# Mutating a nanobody against the ArsD repressor

The target is the arsenical resistance operon trans-acting repressor ArsD from Desulfocurvibacter africanus.

Target sequence: MPNVIIDLYIPHASCPCSPARNDPKADRFNTLLLDLKEQRPGLAYRVFALNTHFAMFKTNLQVAAVLRDEGHDALPLIFVEGELRFKGSYPVREELEAVLNERENTGRLGA

Starting nanobody, numbered sequentially along its chain: QVQLQESGGGLVQPGGSLRLSCAASGTIADSDYMGWYRQAPGKERELVASILFGRVTYYAESVEGRFTISRDNVKNTLYLQMNSLKPEDTAMYYCRDPDTESWGQGTQVTVSS

Every structure and binding effect described here is predicted by computation, not measured.

## Design 1: Ser50 to Gln, Ile51 to Asp

What happens when two neighbouring CDR2 residues become more polar?

Result: Predicted affinity decreases, and the starting nanobody remains the running best. Neither original residue touches the target consistently, and the variant cannot be placed with confidence, so contacts leave the decline unexplained.

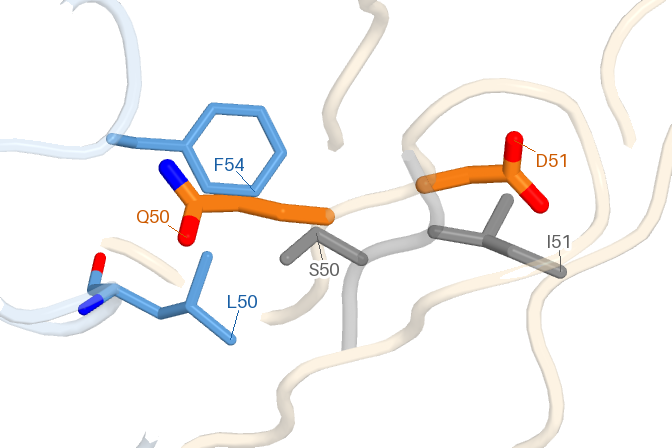
Ser50 to Gln and Ile51 to Asp near target Leu50 and Phe54, with old side chains gray, new ones orange and target residues blue. Here and below, any dashes link polar atoms that lie close in one sampled model; the text counts only contacts that most of the models share.

## Design 2: Ile51 to Asp, Tyr58 to Asn

How does the same aspartate fare alongside a smaller residue at CDR2 position 58?

Result: This is a much poorer predicted binder. Tyr58 lies against target His12 and Asn51 in the running best, but the variant has no reliable pose to show what replaces those contacts.

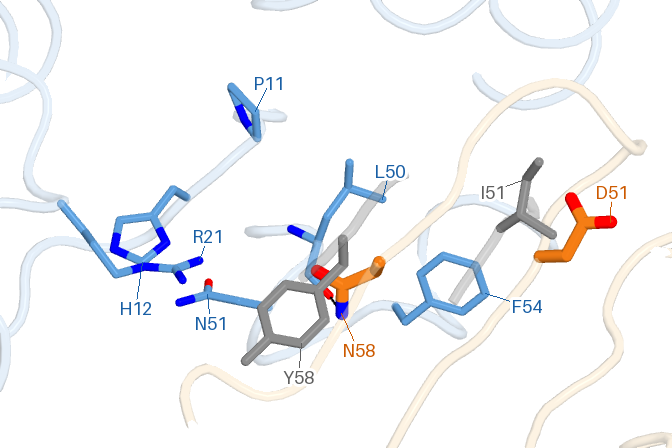
Tyr58 to Asn and Ile51 to Asp, with target His12, Arg21, Leu50, Asn51 and Phe54.

## Design 3: Arg55 to Phe, Tyr59 to Phe

Do two phenylalanines suit CDR2?

Result: By the model, the nanobody is far less likely to bind, and its placement is uncertain. Arg55 normally hydrogen-bonds to the backbone of target Arg68, Asp69 and Glu70, which a phenyl side chain cannot do. Tyr59 bonds to target Arg21 through its own backbone, which Phe retains, so Arg55 is the likelier loss.

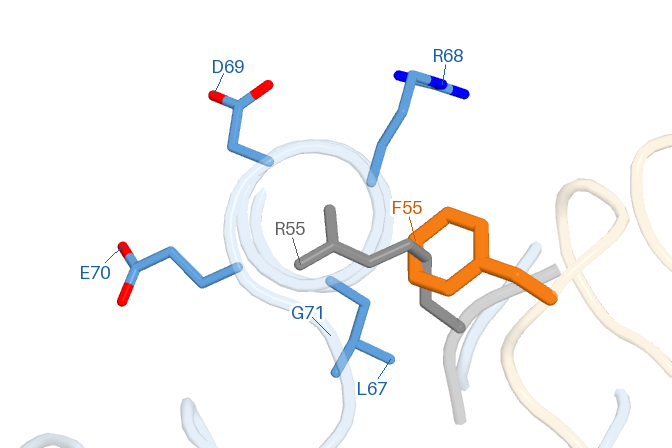
Arg55 to Phe beside target Leu67 through Gly71.

## Design 4: Phe53 to Tyr, Tyr58 to Phe

What if one CDR2 ring gains a hydroxyl and another loses one?

Result: The design underperforms in silico. Ring 53 still meets target Ala64, Leu67 and Arg68, and ring 58 still meets target His12 and Asn51, although the binder's Leu52 loses target Lys58. A hydroxyl may suit the greasy patch at Ala64 and Leu67 poorly, but these similar contacts settle little.

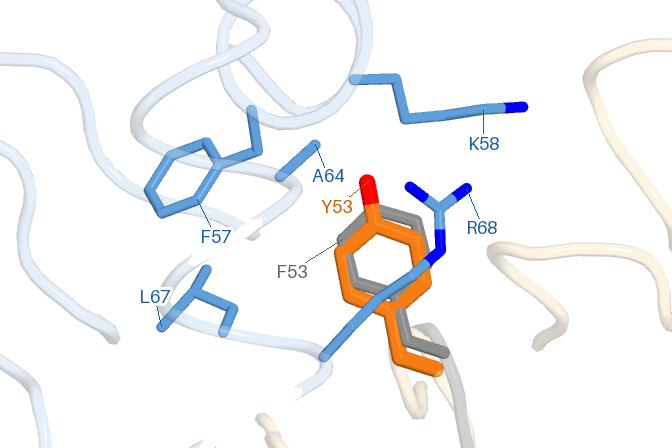
Phe53 to Tyr, with target Phe57, Lys58, Ala64, Leu67 and Arg68.

## Design 5: Ser50 to Gln, Pro98 to Phe

What comes of pairing glutamine in CDR2 with phenylalanine in CDR3?

Result: Predicted affinity increases, and both mutations enter the running best. Gln50 reaches target Phe54, which the short serine did not, while Phe98 gives up proline's contact with that ring. The binder's Leu52 and Tyr33 leave target Leu50 and pick up target Phe54 and Ala55, respectively. A closer fit around this helix may explain the gain, though neither mutation can be credited alone.

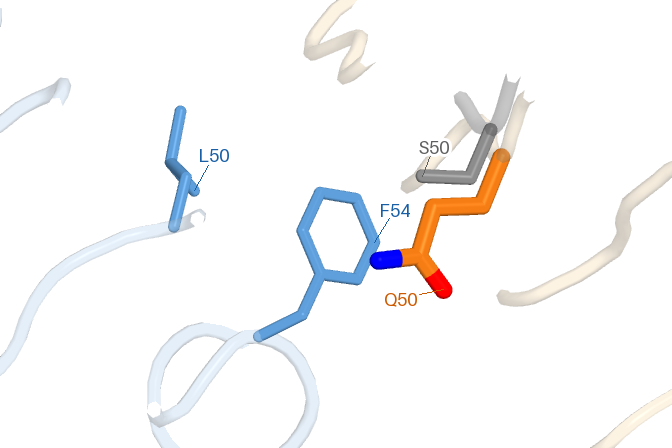
Ser50 to Gln beside target Leu50 and Phe54.

## Design 6: Asp32 to Pro, Tyr33 to Pro

How does CDR1 respond to consecutive prolines?

Result: The pair is expected to hurt badly, and no dependable pose emerges. Proline can replace neither Asp32's salt bridges to target Lys58 and Arg68 nor Tyr33's broad contact with target Phe54 and Ala55. Two rigid residues may also distort the loop.

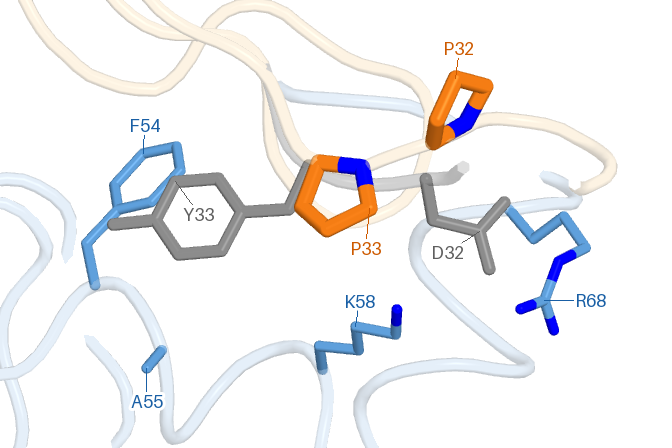
Tyr33 to Pro and Asp32 to Pro, laid onto the earlier pose beside target Phe54, Ala55, Lys58 and Arg68.

## Design 7: Asp32 to Gln, Gln50 to Tyr

What about a neutral amide in CDR1 and an extra ring in CDR2?

Result: Predicted affinity decreases sharply. The pose shifts, and Gln32 touches target Phe54 with both salt bridges gone. Tyr50 meets target Leu50 and hydrogen-bonds to target His72, while the binder's Leu52 loses target Phe57 and Lys58. The new contacts apparently cannot repay the lost charge pairing and packing.

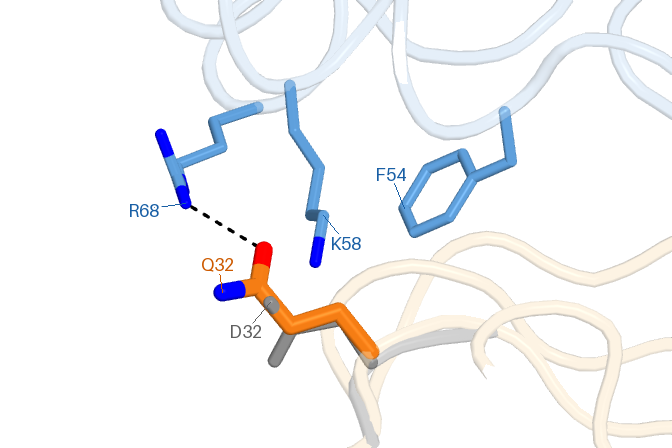
Asp32 to Gln near target Phe54, Lys58 and Arg68, with the old binder laid onto the new pose.

## Design 8: Leu52 to Ala, Tyr59 to Arg

What follows from shortening one CDR2 side chain and charging another?

Result: The model finds this design much less likely to bind and cannot position it reliably. Leu52 nestles against target Phe54, Phe57 and Lys58, where alanine would probably leave a gap. Arg59 could also repel target Arg21, so either mutation may contribute.

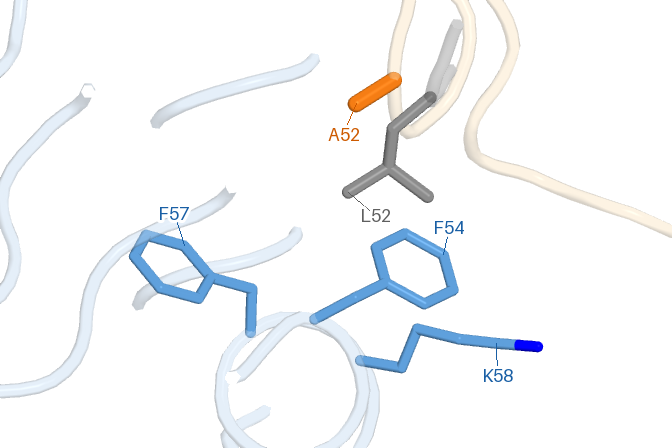
Leu52 to Ala, with target Phe54, Phe57 and Lys58.

## Design 9: Tyr58 to Asn, Glu101 to Asp

How does Asn58 fare when paired with a shorter acid in CDR3?

Result: This is a better predicted binder, and it becomes the running best with both mutations. By now Tyr58 contacts target Arg21, Leu50, Asn51 and Phe54, and Asn58 keeps only Phe54. Meanwhile, the binder's Thr57 backbone gains a hydrogen bond to target His72, and its Glu64 settles against target Arg21. Less bulk may let CDR2 reseat, but position 101 could matter too, despite having no lasting target contact before or after.

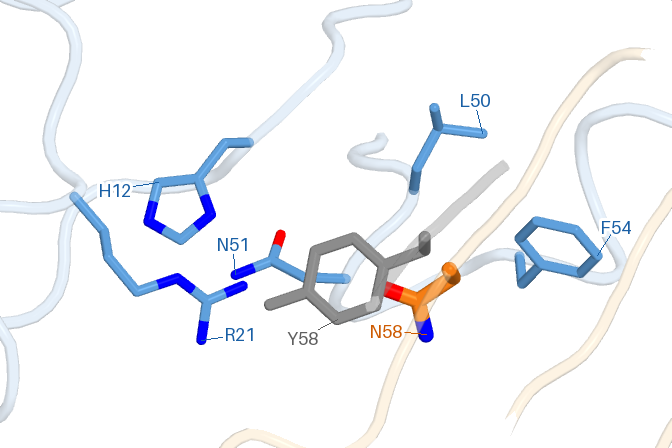
Tyr58 to Asn among target His12, Arg21, Leu50, Asn51 and Phe54.

## Design 10: Tyr33 to Glu, Thr57 to Val

What does a second acid in CDR1 do, together with valine in CDR2?

Result: The combination is expected to hurt. Glu33 keeps target Phe54 and forms a salt bridge with target Lys58, but loses target Ala55. Val57 only grazes the target, and the backbone bond to target His72 disappears. An added salt bridge does not guarantee a better design.

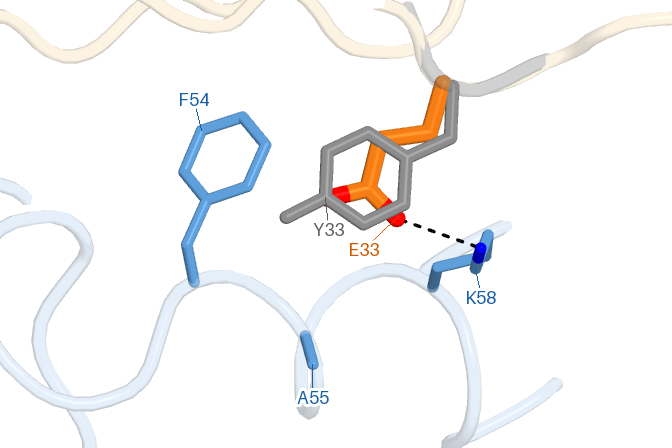
Tyr33 to Glu beside target Phe54, Ala55 and Lys58.

## Design 11: Tyr33 to Leu, Thr57 to Val

And if leucine accompanies that valine instead?

Result: The design underperforms severely in silico. Leu33 touches target Phe54 but misses Ala55, and Val57 again makes only glancing contact. Since only position 33 differs from design 10, Glu is preferred to Leu here, plausibly because it pairs with target Lys58.

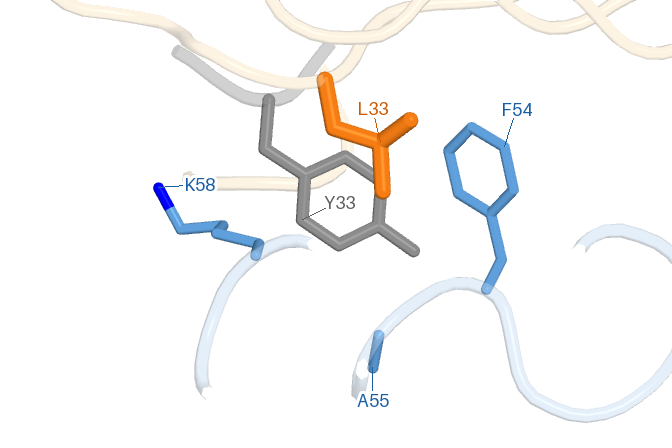
Tyr33 to Leu beside target Phe54, Ala55 and Lys58.

## Design 12: Tyr33 to Trp, Leu52 to Ile

What about a larger ring in CDR1 and a leucine isomer in CDR2?

Result: Predicted affinity decreases steeply, and the model gives no trustworthy placement. Both original residues lean on the target helix carrying Phe54. Tryptophan's bulk or isoleucine's branching near the backbone might spoil that fit, even though the chemistry changes little.

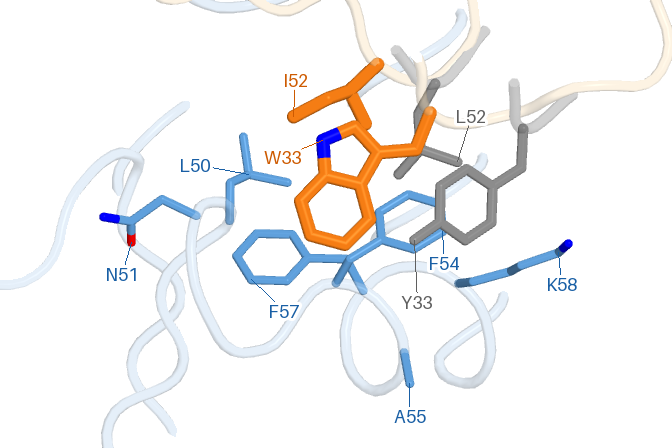
Leu52 to Ile and Tyr33 to Trp, with target Leu50, Phe54, Ala55, Phe57 and Lys58.

## Design 13: Ile51 to Asp, Thr57 to Ala

What happens when Asp51 is combined with alanine further along CDR2?

Result: The design outperforms the running best in silico and replaces it, carrying both mutations forward. Position 51 only brushes target Phe54 before and after, and Ala57 loses the backbone bond to target His72. However, the binder's Val56 gains target Phe54 and His72, and its Asn58 gains target Leu50. The benefit is probably indirect, through the way CDR2 sits.

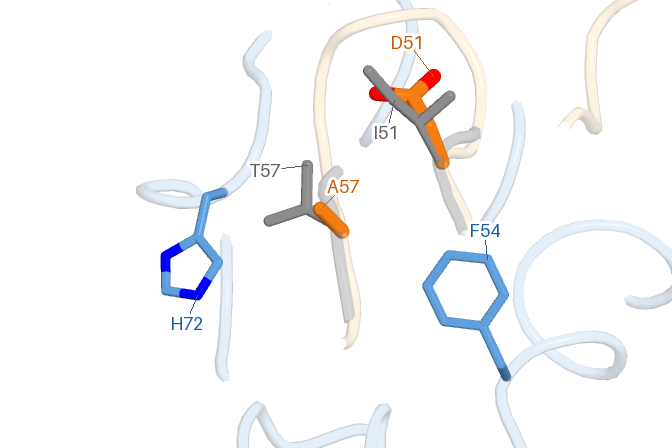
Thr57 to Ala and Ile51 to Asp, with target Phe54 and His72.

## Design 14: Gln50 to Ser, Asp51 to Ile

What if these two CDR2 positions return to their starting residues?

Result: The reversal makes a far poorer predicted binder. Neither restored residue holds a target contact. The binder's Leu52 loses target Phe54 and Lys58, its Tyr33 loses target Ala55, and both return to target Leu50. Gln50 with Asp51 was unfavorable in design 1 yet is favored here, so the pair's value depends on the surrounding sequence.

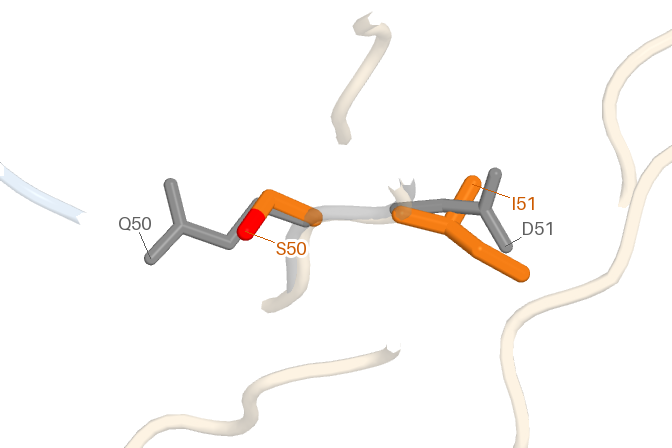
Gln50 to Ser and Asp51 to Ile, with the old binder laid onto the new pose and no target residue close enough to draw.

## Design 15: Phe53 to Trp, Arg55 to Asn

How does CDR2 take a bigger ring and a shorter polar side chain?

Result: By the model, binding becomes much less likely. Trp53 keeps phenylalanine's partners, target Lys58, Ala64, Leu67 and Arg68. Asn55 bonds to the backbone of target Leu67, Arg68 and His72, but lacks arginine's bonds to target Asp69 and Glu70. The binder's Asp32 also loses its salt bridge to target Arg68. Crowding by tryptophan or the loss of arginine's reach and charge could be responsible.

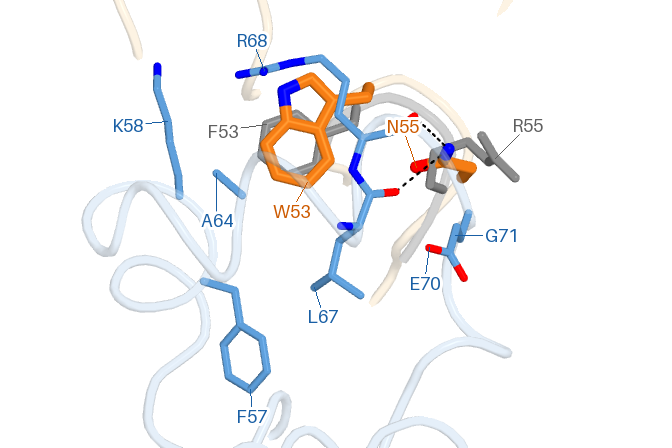
Arg55 to Asn and Phe53 to Trp, with target Lys58, Ala64, Leu67, Arg68, Glu70 and Gly71.

## Design 16: Asp32 to Ile, Gln50 to Tyr

What does isoleucine in CDR1 do alongside tyrosine in CDR2?

Result: These mutations are expected to hurt greatly, and the pose is unresolved. Isoleucine cannot form salt bridges with target Lys58 and Arg68, and tyrosine may fit poorly where Gln50 meets target Phe54. As in design 7, the two effects cannot be separated.

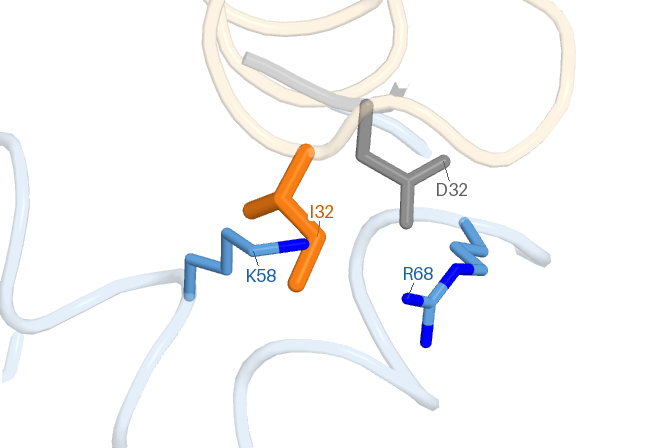
Asp32 to Ile, laid onto the earlier pose beside target Lys58 and Arg68.

## The final design and what ArsD wants

Design 13 is the best overall, a far better predicted binder than the start, with a confidently modelled interface. It carries Ser50 to Gln, Ile51 to Asp, Thr57 to Ala, Tyr58 to Asn, Pro98 to Phe and Glu101 to Asp.

Final sequence: QVQLQESGGGLVQPGGSLRLSCAASGTIADSDYMGWYRQAPGKERELVAQDLFGRVANYAESVEGRFTISRDNVKNTLYLQMNSLKPEDTAMYYCRDFDTDSWGQGTQVTVSS

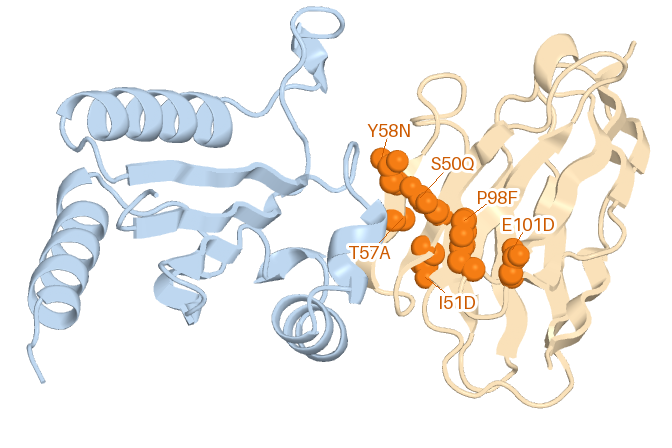
The final complex, with the target pale blue, the binder pale orange and the mutated side chains as orange spheres.

The predictions favor a binder that surrounds target Phe54 with closely fitting side chains: Tyr33, Gln50, Leu52, Val56 and Asn58. Beside them, the binder's Phe53 covers target Ala64 and Leu67, and its long Arg55 donates hydrogen bonds to the target backbone from Arg68 to Glu70. Binder Asp51 and Ala57 seem to act indirectly.

Acids answer the target's positive charges. The binder's Asp32 bridges target Lys58 and Arg68, its Asp99 also pairs with Lys58, and framework Glu61 and Glu64 meet target Arg21, although these last three acids were never varied.

Because mutations came in pairs, the cautions for single positions are inferences. The predictions favor keeping the charges at binder positions 32 and 55 and the original shapes at 33, 52 and 53, while avoiding prolines in CDR1, tyrosine at 50 and larger rings at 33 or 53.